# Designing a minibinder against a Hymenobacter DUF2004 protein

The target was a DUF2004 domain-containing protein from Hymenobacter.

Target sequence: MNYLLPYFGEINPAQLEEYYQTTAVVKDLTVNLDLNFEHKTISPEVLRAIEEFLNHLTRWDGHNHAALEQDFAADGETADHITFYFDELDEAELSALLPAETSPDARAFRLLKELKLIRVGFYPDGKYDEEQFATFDYALYLAGEPSNQLLAVKTDEQGKVHHITWES

Starting binder: DEKEELEQKKQALRNQFNYLARKNKVPKEVKRQFFSLAFQFDRAYRSDDPDSEETMEEILEEMIEIIKAVQ

The two are predicted to dock like this:
Amino acid sequence: MNYLLPYFGEINPAQLEEYYQTTAVVKDLTVNLDLNFEHKTISPEVLRAIEEFLNHLTRWDGHNHAALEQDFAADGETADHITFYFDELDEAELSALLPAETSPDARAFRLLKELKLIRVGFYPDGKYDEEQFATFDYALYLAGEPSNQLLAVKTDEQGKVHHITWES
Amino acid sequence: DEKEELEQKKQALRNQFNYLARKNKVPKEVKRQFFSLAFQFDRAYRSDDPDSEETMEEILEEMIEIIKAVQ
């Protein structure tokens, strides 16, 4: 019996592919979505959890931005990631990302707000030894392209943030 | 072309480093150093600078030295 998932269409829980990929529009941005399965079968209950999660992407994005702000204030990996950009980007590149009136003291926090969601990946059965249900990848856009430097926000099925890590 | 061959080498080094970082405790400063090299490599790849391929090769050598140091 096939299961209909938002964005992905029909999925056969008795004959899973290892990988499914599609896109969604979240807050006027195109976001890559993927499903990563270790096994060829999965319970319908897990697909229902994925469906429920997919119906709230905008809410999760907002929740994740708040978590990134908290991690930044706590001097976590978010702060390391933002500091990296001030070390690596020249003033022309930084000026292109920041509003013209941004005060010097507000620049880091303002740059944090320019991180955009580019991908949501699902790992419902532990593929790649991934312990968390979902991963949200955030990046700055540089010259119209997402940077190869990511902030990954990893959540459970209820969208609770468990892990934030800077990845390249 | 030569840029694409260099890009494939960079991807292999990135995969090797990520594997090592998952298996070992890599110091934060070493991780930052490797990520900075990966960032600068991508800028050189996209650049029209006539020296960009030489820059890419130099970066790959530095990435290799970091990988050797963390093995």

All structures and binding effects described here were predicted by computation, and none was measured.

## The target's C-terminus and hydrophobic patch

The first candidate, R14→H in binder helix 1, ranked higher than the starting design and was carried forward. Arginine had rested against the target's last residue, S168, and hydrogen-bonded to its backbone. Histidine did both and also bonded to the serine side chain, a plausible source of the gain. Elsewhere, binder N18 gained a bond to the S168 backbone, while binder K31 lost its salt bridge to target E77.

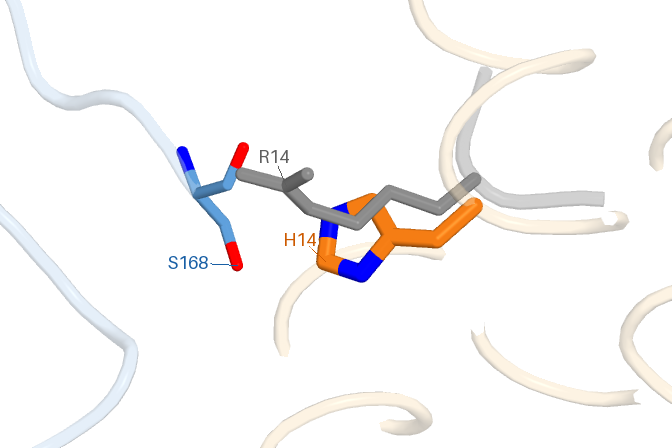
R14→H beside target S168, with the old side chain gray, the new one orange and the target blue. In every panel, a dashed line is a polar contact in that particular model; only those that persist from model to model count as bonds in the text.

F39→N, in helix 2, ranked far lower than the best design so far. Phenylalanine had nestled among target F84, Y85, E88, L142 and Q149. With asparagine, the binder could not be placed reliably, suggesting that a small polar group was a poor match for this largely hydrophobic patch.

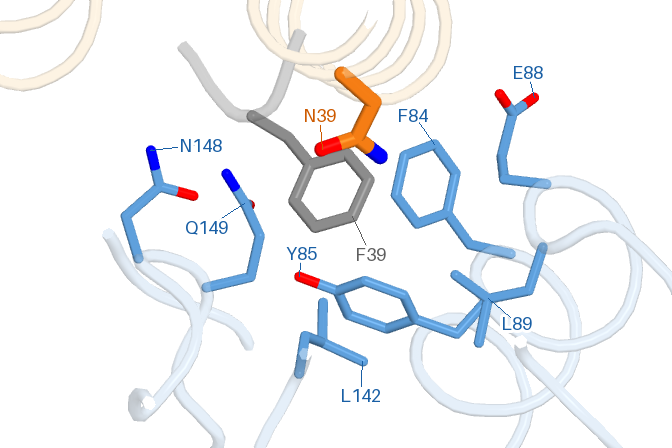
F39→N with target F84, Y85, L89 and L142.

## Around the target loop at N148

D42→Q, further along helix 2, was expected to help and joined the best design so far. Aspartate had only grazed target N148, whereas glutamine lay against it and hydrogen-bonded to its backbone. Binder R46 also gained a bond to the backbone of target P146. The longer, neutral amide probably offered both reach and a hydrogen-bond donor.

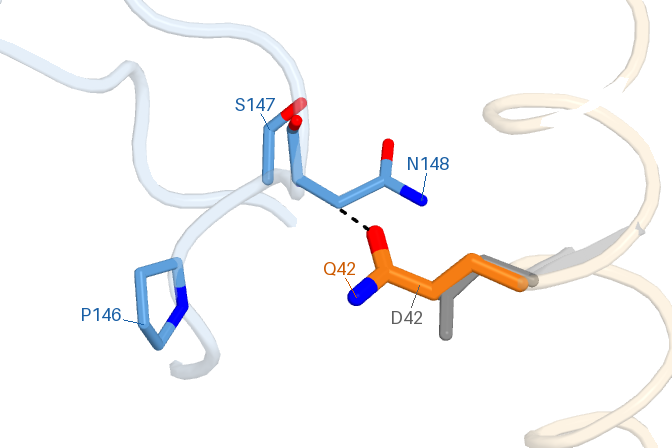
D42→Q with target P146, S147 and N148.

For A38→L in helix 2, the predicted effect was negative. The backbone hydrogen bond to target N148 survived, and leucine reached target S168, but binder H14 lost its packing and side-chain bond there. The larger residue seemed to crowd out a more useful contact.

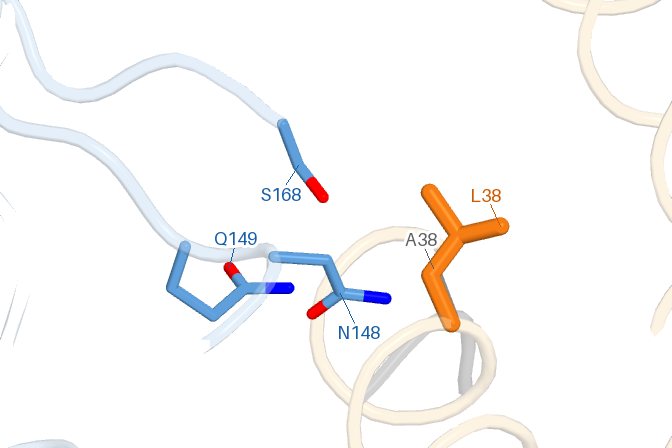
A38→L with target N148, Q149 and S168.

The candidate H14→Q/Q42→V ranked far lower. Both positions lost their hydrogen bonds, leaving glutamine scarcely in contact with target S168 and valine with target N148. Binder R46 also let go of target P146, and a new bond from binder Q40 to target E88 evidently did not compensate. The blame could not be divided between the mutations.

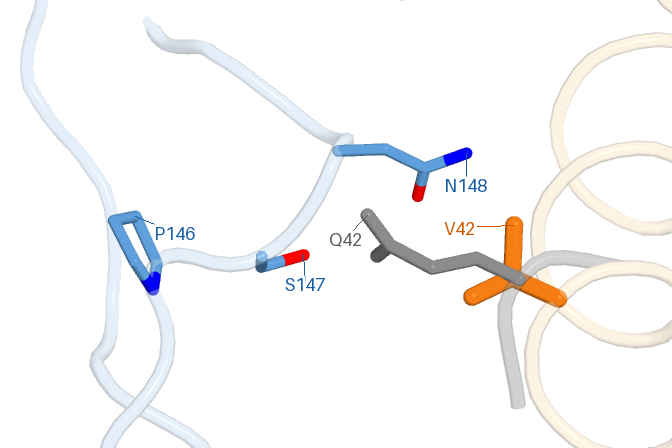
Q42→V with target P146, S147 and N148.

## The middle of helix 2

R32→Y/F35→V was predicted to be very harmful. Binder R32 had formed salt bridges with target E77 and D80; tyrosine replaced them with a hydrogen bond to D80 while staying against target W166. Valine at 35 touched target F84, W166 and S168, but lost the packing against E167 and the backbone bond to Q149. Lost charge, a lost aromatic ring or both could have mattered.

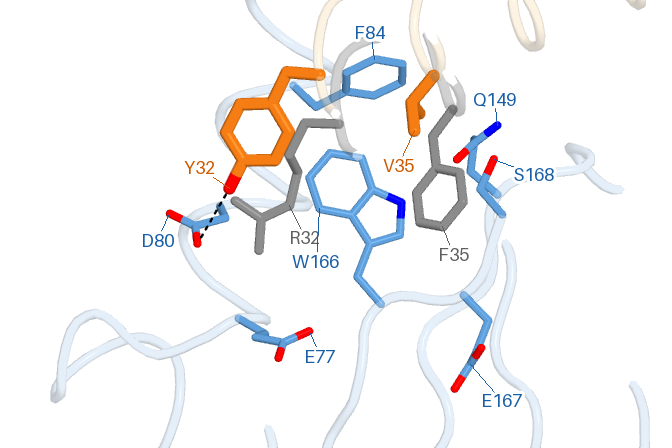
R32→Y/F35→V with target E77, D80, F84, Q149 and W166.

F35→W/F39→L ranked far lower. The binder's phenylalanines had covered target W166 to S168 and the patch around target F84, respectively. No dependable model of the new complex emerged, so contacts could not show what either replacement did.

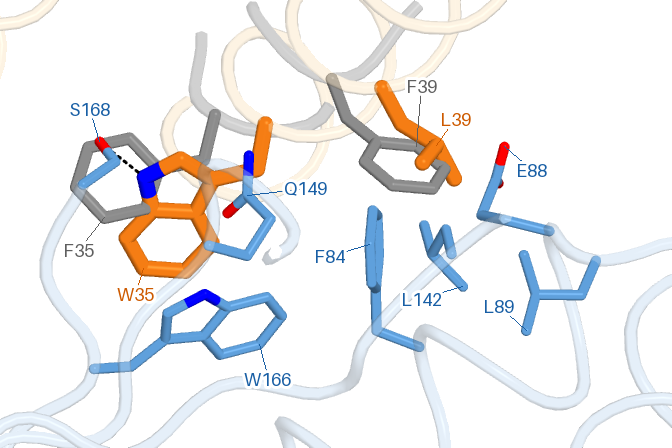
F35→W/F39→L with target F84, L89, L142 and W166.

F35→P alone was expected to hurt. Proline still met target S168 but gave up W166, E167 and the backbone bond to Q149, and binder R32 no longer packed against target D80. The smaller contact surface was a likely cause, perhaps along with proline's tendency to disturb helices.

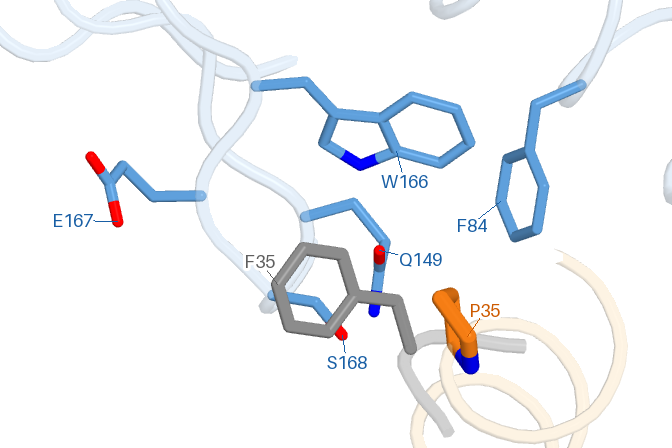
F35→P with target Q149, W166, E167 and S168.

## The target's acidic helix and the interface edges

Q40→R/I67→A, in helices 2 and 3, ranked higher, and both mutations were kept. Glutamine had only brushed target E88, whereas arginine formed a salt bridge with it; binder S36 lost its own hydrogen bond to E88. Position 67 had no lasting target contact before or after. The new charge pair was the likelier explanation, but neither mutation was tested alone.

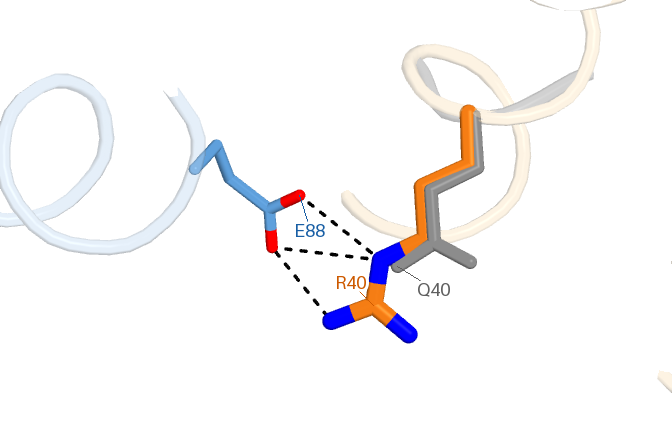
Q40→R with target E88.

R22→A, in helix 1, was predicted to be harmless but brought no gain and was not kept. Shortening the side chain removed its packing against target Y128, so that contact apparently contributed little.

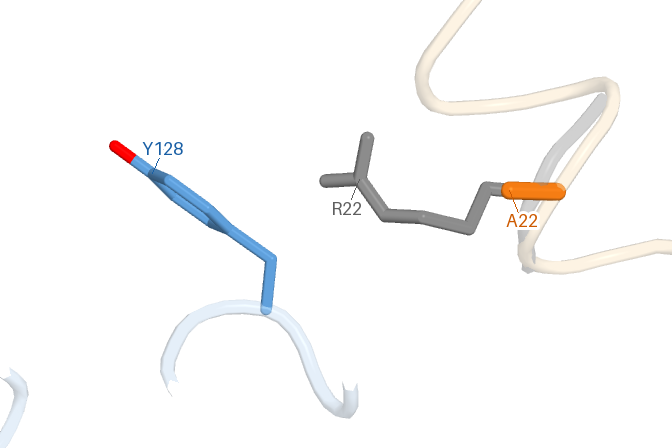
R22→A with target Y128.

The predicted effect of R32→Q/F35→R was negative. Glutamine lost the salt bridges to target E77 and D80 and hardly reached W166. Arginine at 35 kept the backbone bond to target Q149 and added one to the W166 backbone, but no longer covered E167 or S168. Binder K28 switched from target E77 to D80. Either mutation could have contributed to the decline.

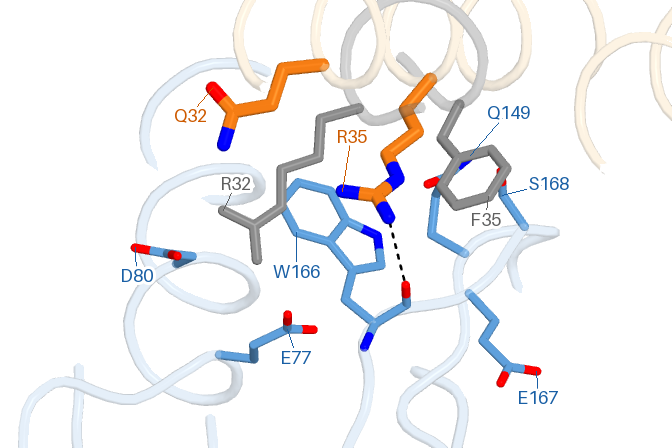
R32→Q/F35→R with target E77, D80, Q149 and W166.

R32→N on its own ranked lower. Asparagine remained against target W166 but could not form the salt bridges to E77 and D80, and a new bridge from binder K28 to D80 did not rescue the candidate. This single mutation suggested that arginine's charge and reach mattered on this acidic surface.

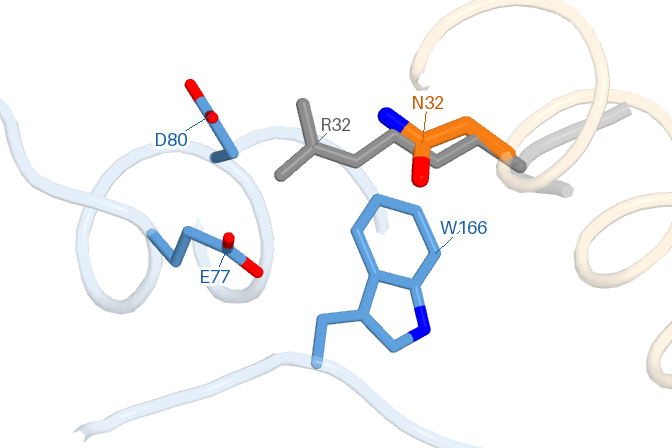
R32→N with target E77, D80 and W166.

N15→D/K31→Q, in helices 1 and 2, left the ranking about unchanged and was not adopted. Neither position held a steady target contact in the best design so far or in this candidate. New hydrogen bonds from binder K28 to target T165 and binder S36 to target E88 brought no evident benefit.

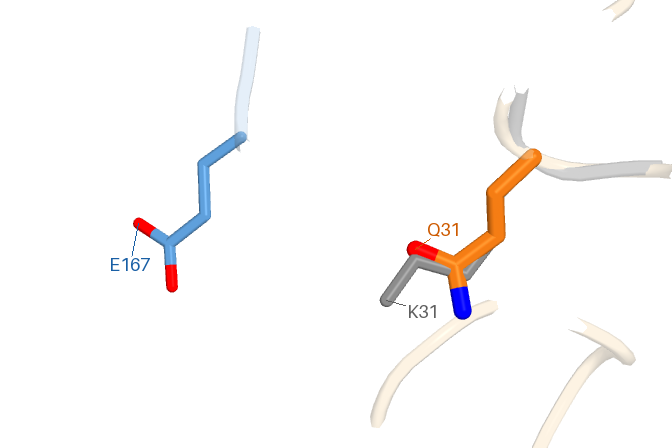
K31→Q with target E167.

## Binder residues around target S168

A38→L, tried again now that the binder carried R40 and A67, ranked lower. Leucine once more kept the backbone bond to target N148 and pressed against S168. Binder H14 lost its packing and side-chain bond to that serine, and this time binder N18 lost its bond too, strengthening the case for crowding.

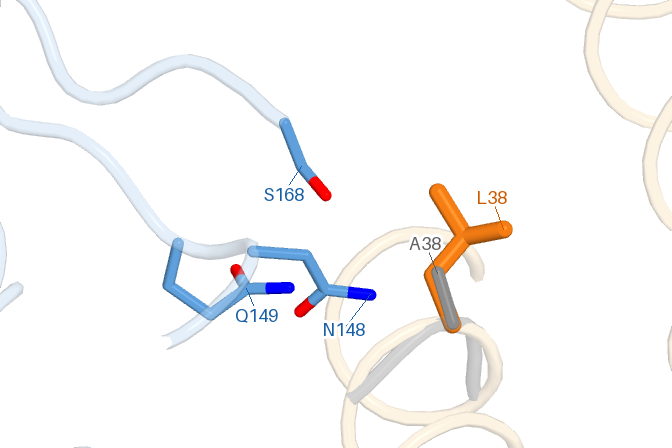
A38→L with target N148, Q149 and S168.

H14→Y was expected to hurt badly. Tyrosine preserved the packing against target S168 and the bond to its backbone, but not the bond to its side chain. Histidine's compact ring probably suited that geometry better, although the contacts did not fully explain so large a drop.

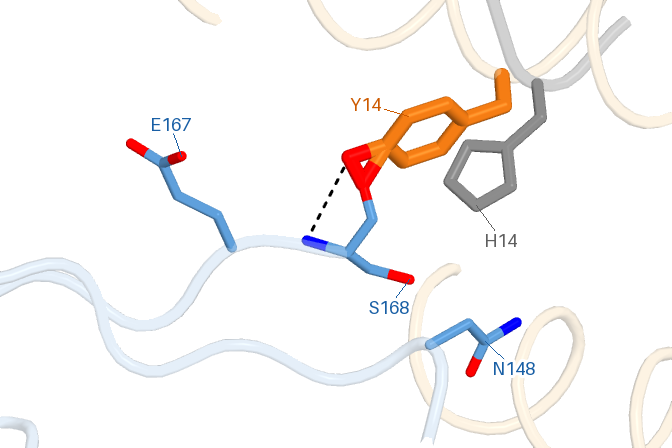
H14→Y with target N148, E167 and S168.

## Along helix 2, from K28 to F39

K28→D had a roughly neutral predicted effect and was not retained. It replaced a salt bridge to target E77 with a negative charge close to that glutamate, which would normally be unfavorable. The contacts did not explain this tolerance.

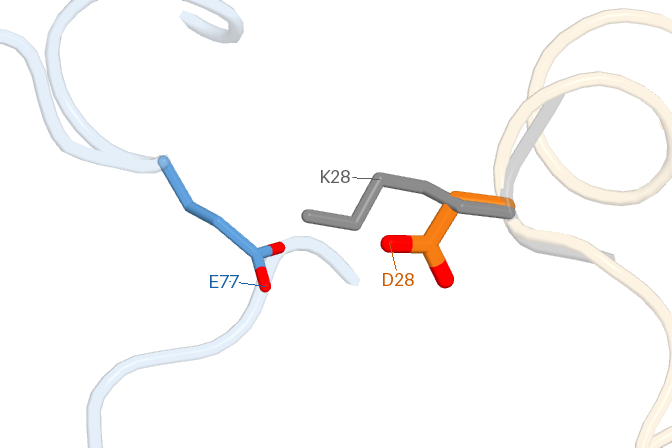
K28→D with target E77.

R32→L/A38→L was predicted to be harmful. Leucine at 32 touched target W166 but lost the salt bridges to E77 and D80. Leucine at 38 reached target S168, and binder H14 again lost its bond to that side chain. Both losses echoed those seen with single mutations at these positions.

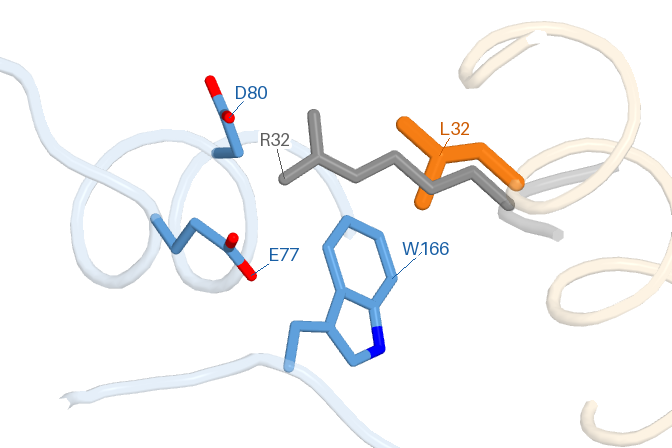
R32→L with target E77, D80 and W166.

F39→L ranked far lower. Leucine still met target F84, E88 and Q149 but no longer reached Y85, L89 or L142, and binder R32 traded its bridge with target E77 for one with D87. Hydrophobic character alone seemed insufficient without the broad phenyl ring. This mutation could also have accounted for the earlier fall of F35→W/F39→L, leaving tryptophan's effect unknown.

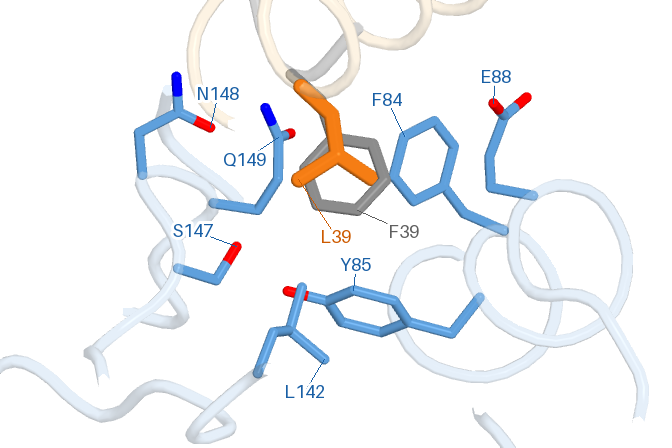
F39→L with target F84, Y85, E88, L142 and Q149.

## The whole interface

The best design overall combined R14→H/Q40→R/D42→Q/I67→A. It ranked far higher than the start, and its interface was predicted with confidence.

Final binder: DEKEELEQKKQALHNQFNYLARKNKVPKEVKRQFFSLAFRFQRAYRSDDPDSEETMEEILEEMIEIAKAVQ

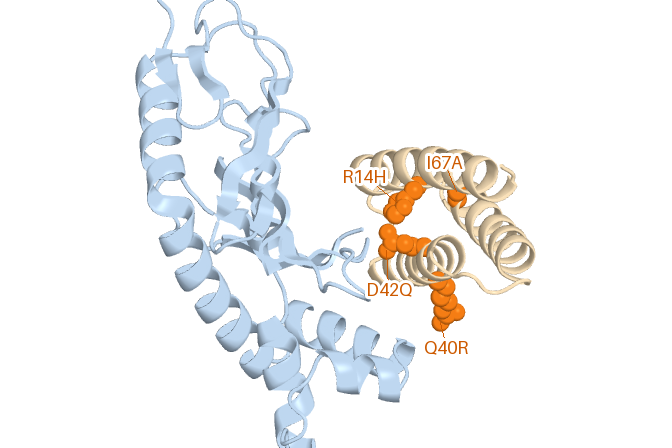
The final complex, with the target pale blue, the binder pale orange and the side chains that differ from the start as orange spheres.

The predictions favored a binder with an aromatic center on helix 2: F39 in the target patch formed by F84, Y85, L89 and L142, and F35 across target W166 to S168. Around that center, they favored well-fitted hydrogen-bonding side chains, with H14 at target S168 and Q42 at the backbone of target N148. The acidic helix was best met by arginine, at binder position 32 for target E77 and D80, and probably at 40 for target E88. Binder positions 15, 22, 28 and 31 tolerated the mutations tried.

The changes to avoid, by the same predictions, were a smaller or nonaromatic residue at binder position 35 or 39, a neutral one at 32, tyrosine at 14, and added bulk at 38, where alanine appeared to leave H14 room to engage the end of the target chain.